Interviewer: The target is 2-polyprenyl-3-methyl-5-hydroxy-6-metoxy-1,4-benzoquinol methylase from the Terrabacteria group: MRERAAGVVELMDLPDCDPWRLDNTYRQFAVVNRVLGGWRRLYRRELLPMMTAGSGTATLLDIGSGGGDLAVMLARWAERDGLTLRITGIDPDPRAAAFASKRQPVRGVEFRQAHSGDLVQEGRTYDAVISNHVLHHLSADELQQLLAHSQILAAQKALHNDLRRSPIAYALFGVAALPFPRSYIRADGLTSIRRSYTPPELAAIAPPGWTVERSTTFHQVLAWRRN

The starting design is an 83-residue minibinder: GEIERMIDWLLRLLRIAIRALYRYLPDPTPANVRQIRRAINEIFELYAAFLEAQGASPRELREFERRFRRLFRRMEREYLRRA

The predicted pose of the binder on its target:
């Protein structure tokens, strides 16, 4: 736990992983992201004001959207509040794209198999850019590229939410995830904590203008806001 | 039934998590109390969402919360005596 396990591979990323477990992992992400990801607080503090300050609508890019669980949840929260969050989710992984394409359509939510660089080349912009559980997968160069793309793509702010490495987070997640044994959530969650930055480590590599902010027990946010 | 057995199991897991937190943060400072409450409530919310996904009724969810609050209040009283 003293050093990042950056070279440890998550089981769901292996080419020969169990397809049933992978599908179950995507189905269960909505529950985990809703509760342990801190997205309810981030939605209320960061996304809701963009919609209420404007026309009742805001645009959002979700980088590394996976099976689409977070994007759909955020759109549904906005709808419940009488607002509209128009979300584009992108992921380069064809397995994530396949799962997301099987979802029932949700008003204002679309998914594309794409990289953030593709959207930069298209000249796209969004009110906000987010990611969830992406930073710990990236090489140093990939991380800097993601942050640079985020600043180009985001008109107002970019919020990169990720796990934080700590012995207590590791132990607590090990217990908390026990009800989810038929998926990769427990095994890969523990691996992801070991791969994650501590907040001081993330702050040390953050470019000018980015801050590391406290979140839940398990998460931290690397944030940039346009002044 | 099945939901009641799950509730019993989840409460045992919550007890383990609470004990681990009290061992990791043995000094009951206001900051540590807030951190422990936040972490345990997060895990409780996850387990409530899990039970709902398994078909738990609103009554069963209220019973789970009632039993959790009783458990946590009892354990927190013991923790605070360490001051």

How does it sit?

Designer: Two helices cover a mostly hydrophobic patch. Binder helix 1 lays Trp9, Leu10, Leu13, Ile16, Leu21 and Tyr24 along the target from Ile168 to Pro179. Helix 2 adds Ile43, Leu46, Tyr47 and Phe50, with Ala39 and Glu42 against target Thr217. All the structures and binding effects here are computed, not measured.

Interviewer: How's binding affected by Phe50→Arg in the binder?

Designer: Positively, the prediction says. Phe50 rests against Pro179 and Phe180 in a target loop. Arginine keeps the Phe180 contact and hydrogen-bonds to the Pro179 backbone, which may account for the gain in this setting. This variant becomes the incumbent, the design the next mutations build on.

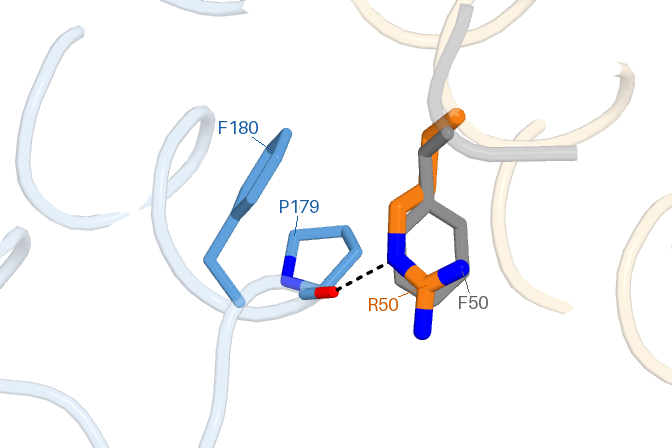
Phe50→Arg, with the old side chain gray, the new one orange, and target Pro179 and Phe180 blue. Here and below, any dashes link polar atoms that lie close in one sampled model; some don't hold up in repeat predictions, and the text doesn't count them.

Interviewer: Could Glu45→Leu give the binder a tighter hold?

Designer: No, the modelled hold stays similar. Either side chain on helix 2 only grazes target Val35, so leucine probably buries little extra surface. Glu45 stays.

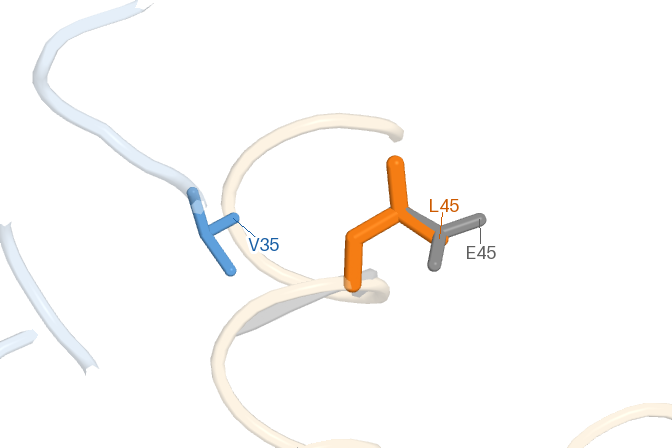
Glu45→Leu beside target Val35.

Interviewer: Would Ala17→Ile/Arg50→Val tighten or loosen the grip?

Designer: Loosen it greatly, by prediction. On helix 1, Ala17 just brushes target Leu172, whereas isoleucine presses against Val175 and Ala176. Valine keeps target Phe180 but loses the bond to Pro179, and binder Tyr47 loses its bond to target Val175. Crowding at 17 may contribute, but the two effects aren't separated. Neither mutation is kept.

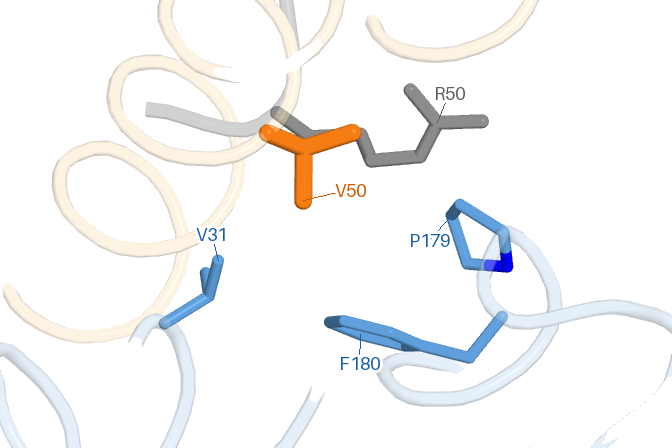
Arg50→Val with target Val31, Pro179 and Phe180.

Interviewer: Would Ile43→Leu strengthen the grip?

Designer: No, it weakens the predicted grip, so Ile43 stays. Both side chains sit against target Ala176, and the contacts don't explain the difference.

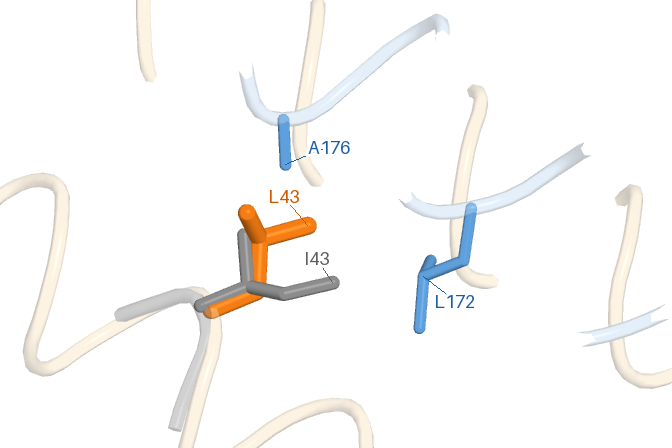
Ile43→Leu near target Leu172 and Ala176.

Interviewer: Assess whether Ala39→Pro/Tyr47→Phe damages binding.

Designer: It doesn't; computed binding improves, and this becomes the incumbent. Proline keeps alanine's contact with target Thr217 and also reaches Leu172. Phenylalanine gives up tyrosine's hydrogen bonds to the target backbone at Val175 and Ala176, but its ring still covers Ala176 and Pro179. That suggests the ring matters more than the hydroxyl, though neither mutation can take the credit alone.

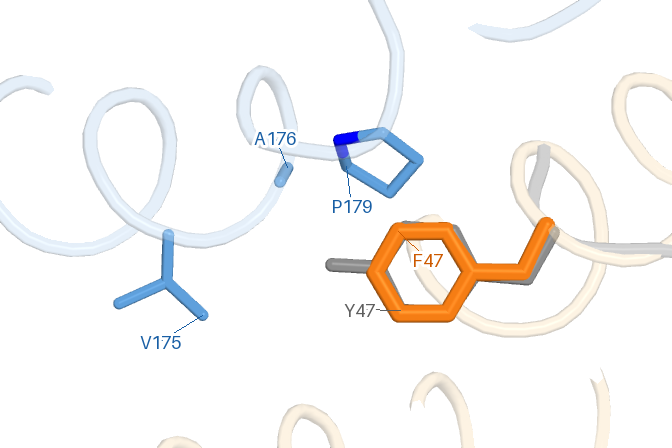
Tyr47→Phe with target Val175, Ala176 and Pro179.

Interviewer: How's binding affected by Trp9→Met?

Designer: It isn't, really, in the prediction. Tryptophan lies against target Leu178 and Pro179, while methionine only skims Pro179. That packing seems dispensable, but the incumbent keeps Trp9.

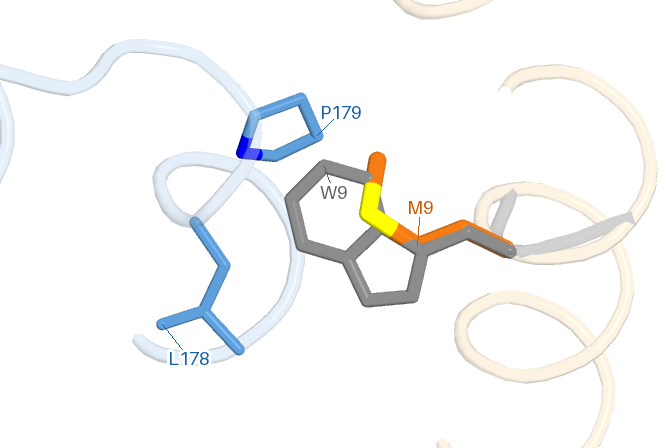
Trp9→Met beside target Leu178 and Pro179.

Interviewer: Could Pro39→Arg/Glu42→Met/Ile43→Met/Glu52→Asp give a tighter hold?

Designer: No, a far looser hold is predicted. Glu42 sits against target Thr216 and Thr217, hydrogen-bonding to both the backbone and side chain of Thr217. Methionine loses those bonds and meets target Leu36 and Phe218 instead. Arg39 bonds to Thr217 but gives up proline's packing, and binder Leu46 loses target Val32. Met43 keeps isoleucine's partners, and position 52 has no lasting contact either way. Losing the carboxylate at 42 is a plausible cause, though not an isolated one. The incumbent stands.

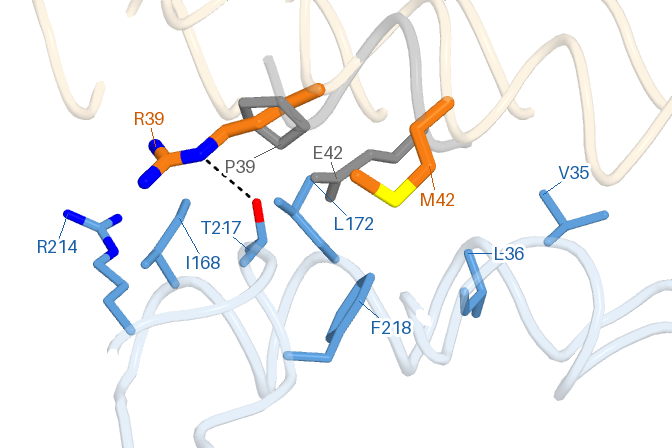
Glu42→Met and Pro39→Arg among target residues including Leu36, Leu172, Thr217 and Phe218.

Interviewer: Would Arg50→Met tighten or loosen the grip?

Designer: Loosen it, as modelled. Methionine still touches target Pro179 and Phe180 but cannot donate arginine's hydrogen bond, and binder Pro39 slips off target Leu172. The bond appears useful in this incumbent, which keeps Arg50.

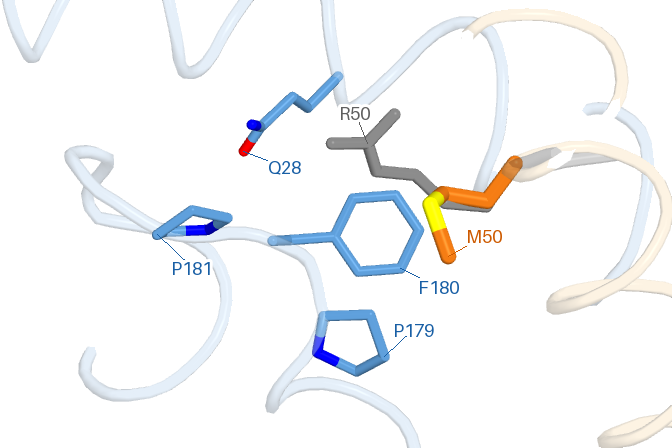
Arg50→Met with target Gln28, Pro179, Phe180 and Pro181.

Interviewer: Would Ala17→Ser/Glu42→Arg/Ile43→Val/Glu52→Arg strengthen the grip?

Designer: No, the computed grip weakens, and none of them is kept. Arg42 lies against target Val35, giving up glutamate's bonds to Thr217. Ser17 is marginal, like alanine; Val43 retains target Leu172 and Ala176; and position 52 still finds no steady partner. Binder Leu21 and Leu46 also lose target Leu172 and Ala176, respectively. Arginine's side chain cannot accept hydrogen bonds as glutamate's does, which may be part of the cost.

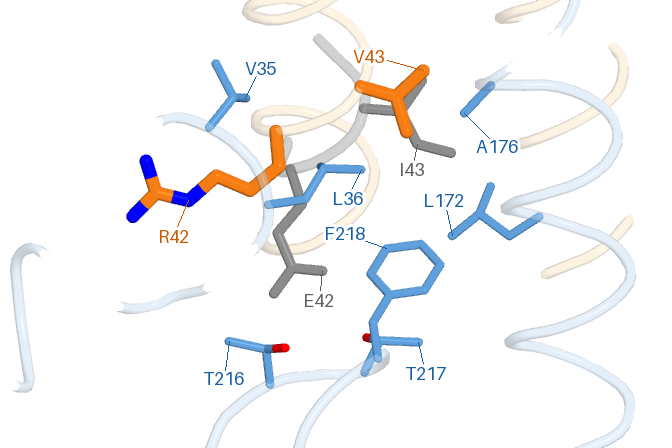
Glu42→Arg and Ile43→Val among target residues including Val35, Leu172, Ala176 and Thr217.

Interviewer: Assess whether Ala20→Tyr/Tyr24→Arg/Phe47→Tyr/Ala53→Glu damages binding.

Designer: It doesn't; predicted binding improves, and all four enter the incumbent. On helix 1, Ala20 has no stable contact, but tyrosine reaches target Ile168 and Ala171, while Arg24 relinquishes Tyr24's contact with Ile168. In effect, the aromatic ring moves one helical turn. Tyr47 keeps the ring packing and regains a bond to the target Val175 backbone. Glu53, unlike alanine, brushes target Arg27 and Val31. The broader hydrophobic cover from Tyr20 could help, but the gain belongs to the set.

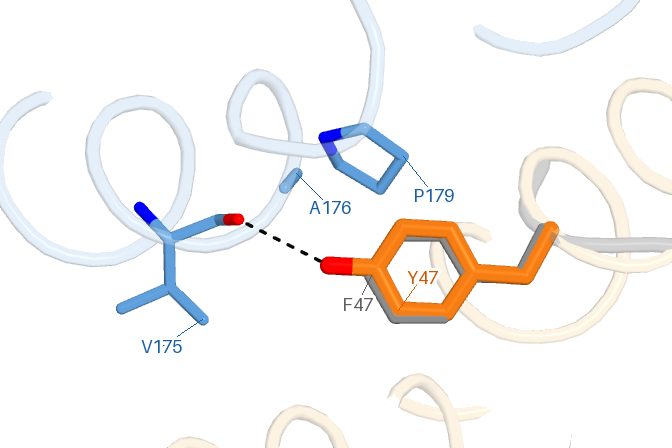
Phe47→Tyr with target Val175, Ala176 and Pro179.

Interviewer: How's binding affected by Glu2→Arg?

Designer: Hardly at all, by prediction. Neither residue engages the target from the start of helix 1, so the charge reversal probably goes unfelt. Glu2 stays.

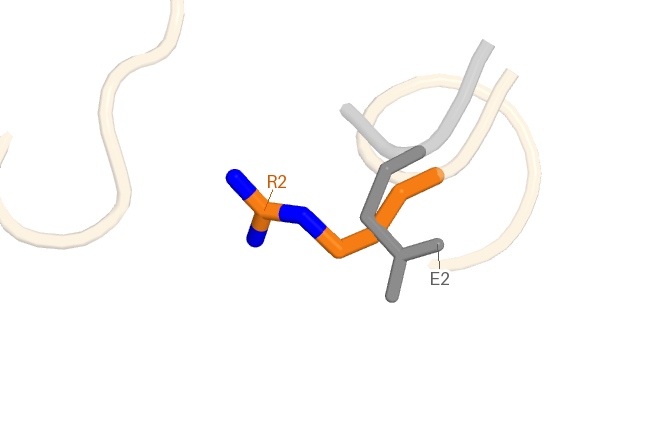
Glu2→Arg, with no target residue near enough to draw.

Interviewer: Could Trp9→Arg/Pro39→Ala/Tyr47→Phe/Arg50→Phe give a tighter hold?

Designer: No, the expected hold stays similar. Arg9 only skims the target residues that tryptophan covers, and Ala39 meets target Thr217 as proline does. Both phenylalanines lose hydrogen bonds to the target backbone, yet Phe47 covers its Ala176 and Pro179, and Phe50 its Pro179 and Phe180. Binder Leu46 loses target Ala176. Nonpolar contact may suffice here, or opposing effects may cancel. The incumbent is unchanged.

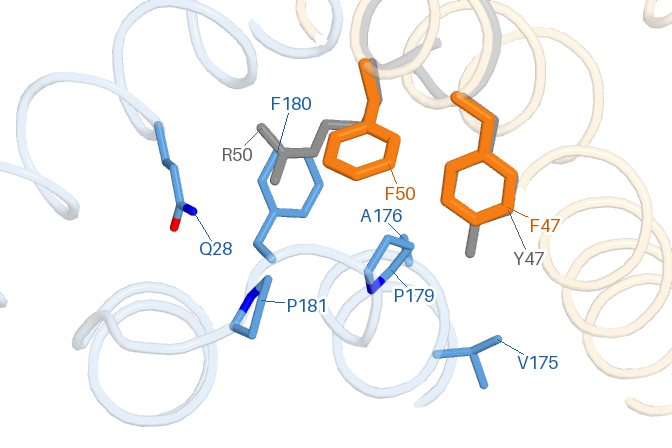
Tyr47→Phe and Arg50→Phe among target residues including Val175, Ala176, Pro179 and Phe180.

Interviewer: Would Arg50→Val alone tighten or loosen the grip?

Designer: Neither, likely, going by the prediction, so Arg50 stays. Valine keeps target Phe180 and loses the Pro179 bond, while binder Glu53 settles against target Val31 and binder Leu46 loses target Val32. The bond's value apparently depends on the surrounding design. This also casts suspicion on Ile17 in the earlier pair, although the incumbent differs.

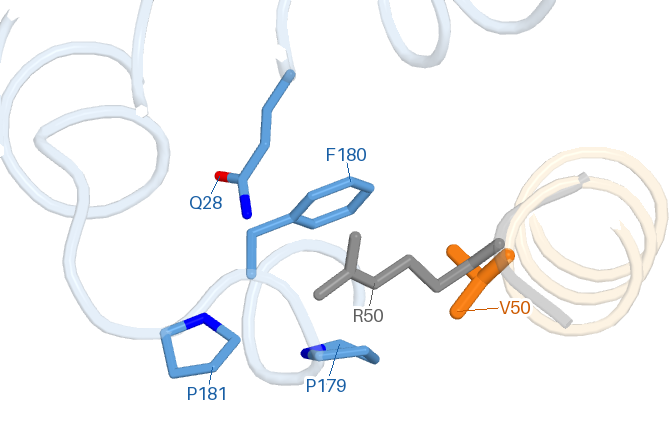
Arg50→Val with target Gln28, Pro179, Phe180 and Pro181.

Interviewer: Would Leu21→Met/Glu45→Tyr strengthen the grip?

Designer: No, modelled binding stays roughly where it is. Methionine keeps leucine's contact with target Leu172 and adds Ile168, while Tyr45, like glutamate, only grazes target Val35. An added contact need not bring a gain, and neither mutation is kept.

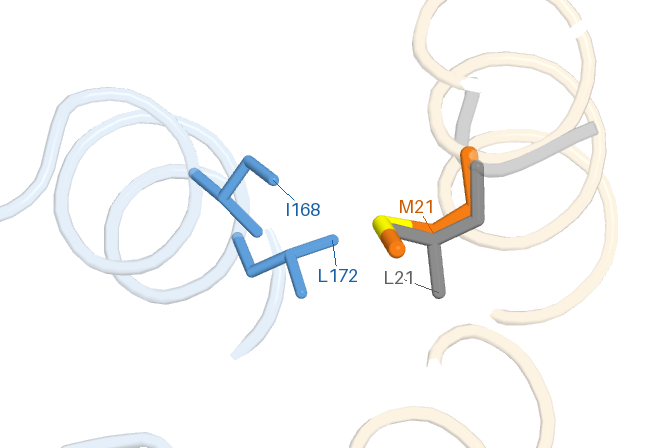
Leu21→Met beside target Ile168 and Leu172.

Interviewer: Assess whether Leu13→Phe/Leu21→Ile/Tyr47→Val/Glu53→Asp damages binding.

Designer: It does; predicted binding suffers badly. Phe13 keeps target Val175 and Leu178 but loses Pro179. Val47 holds only target Ala176, losing Pro179 and the Val175 bond. Ile21 adds target Ile168, and Asp53 stays peripheral. Elsewhere, binder Trp9 loses its packing and Tyr20 leaves target Ile168, while binder Met6, Arg24 and Ile43 pick up target Pro179, Pro167 and Phe218, respectively. Such widespread changes suggest a shifted pose, perhaps from a poorer fit around Pro179, though no single mutation can be blamed. The incumbent stands.

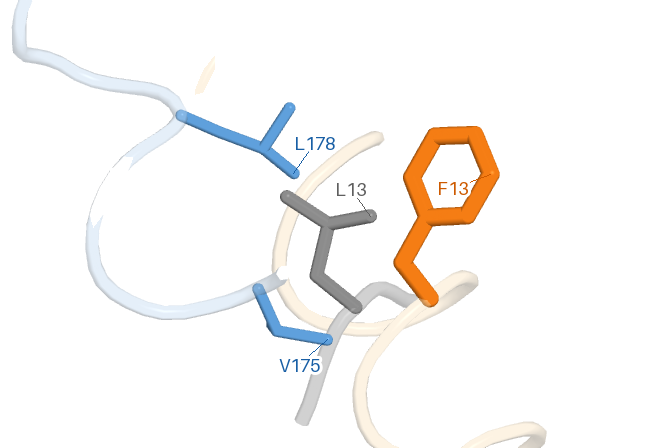
Leu13→Phe near target Val175 and Leu178, with the old binder laid onto the new pose.

Interviewer: Which design comes out best overall?

Designer: The one carrying Ala20→Tyr/Tyr24→Arg/Ala39→Pro/Phe50→Arg/Ala53→Glu, with position 47 back to tyrosine. It has a confidently modelled interface and is predicted to bind far better than the start: GEIERMIDWLLRLLRIAIRYLYRRLPDPTPANVRQIRRPINEIFELYAARLEEQGASPRELREFERRFRRLFRRMEREYLRRA

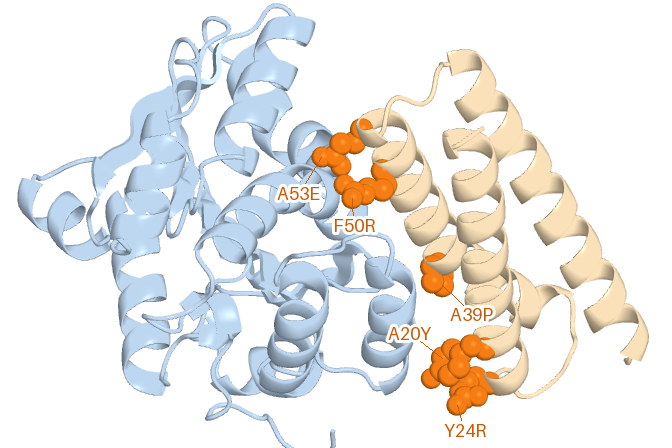
The final complex, with the target pale blue, the binder pale orange, and side chains that differ from the start as orange spheres.

Interviewer: What does this target want from a binder?

Designer: The predictions favor a closely fitted hydrophobic face with a polar anchor. On helix 2, that means isoleucine at 43 against target Leu172 and Ala176, an aromatic ring at 47 over Ala176 and Pro179, and glutamate at 42 accepting hydrogen bonds from target Thr217. Binder Leu46 bridges the target's Val31 to Leu36 stretch and Phe180, and binder Arg38 bonds to the target Ser215 backbone, though neither is varied. On helix 1, Leu13 covers target Val175, Leu178 and Pro179. Binder Tyr20 and Pro39 are favored as parts of combinations, and Arg50 helps in some settings but is replaceable in the final one.

The predictions disfavor leucine at 43, methionine at 50 where tried, and combinations that remove Glu42, put isoleucine at 17, or enlarge 13 while shrinking 47. They show little to gain from the substitutions tried at binder positions 2, 9 and 45.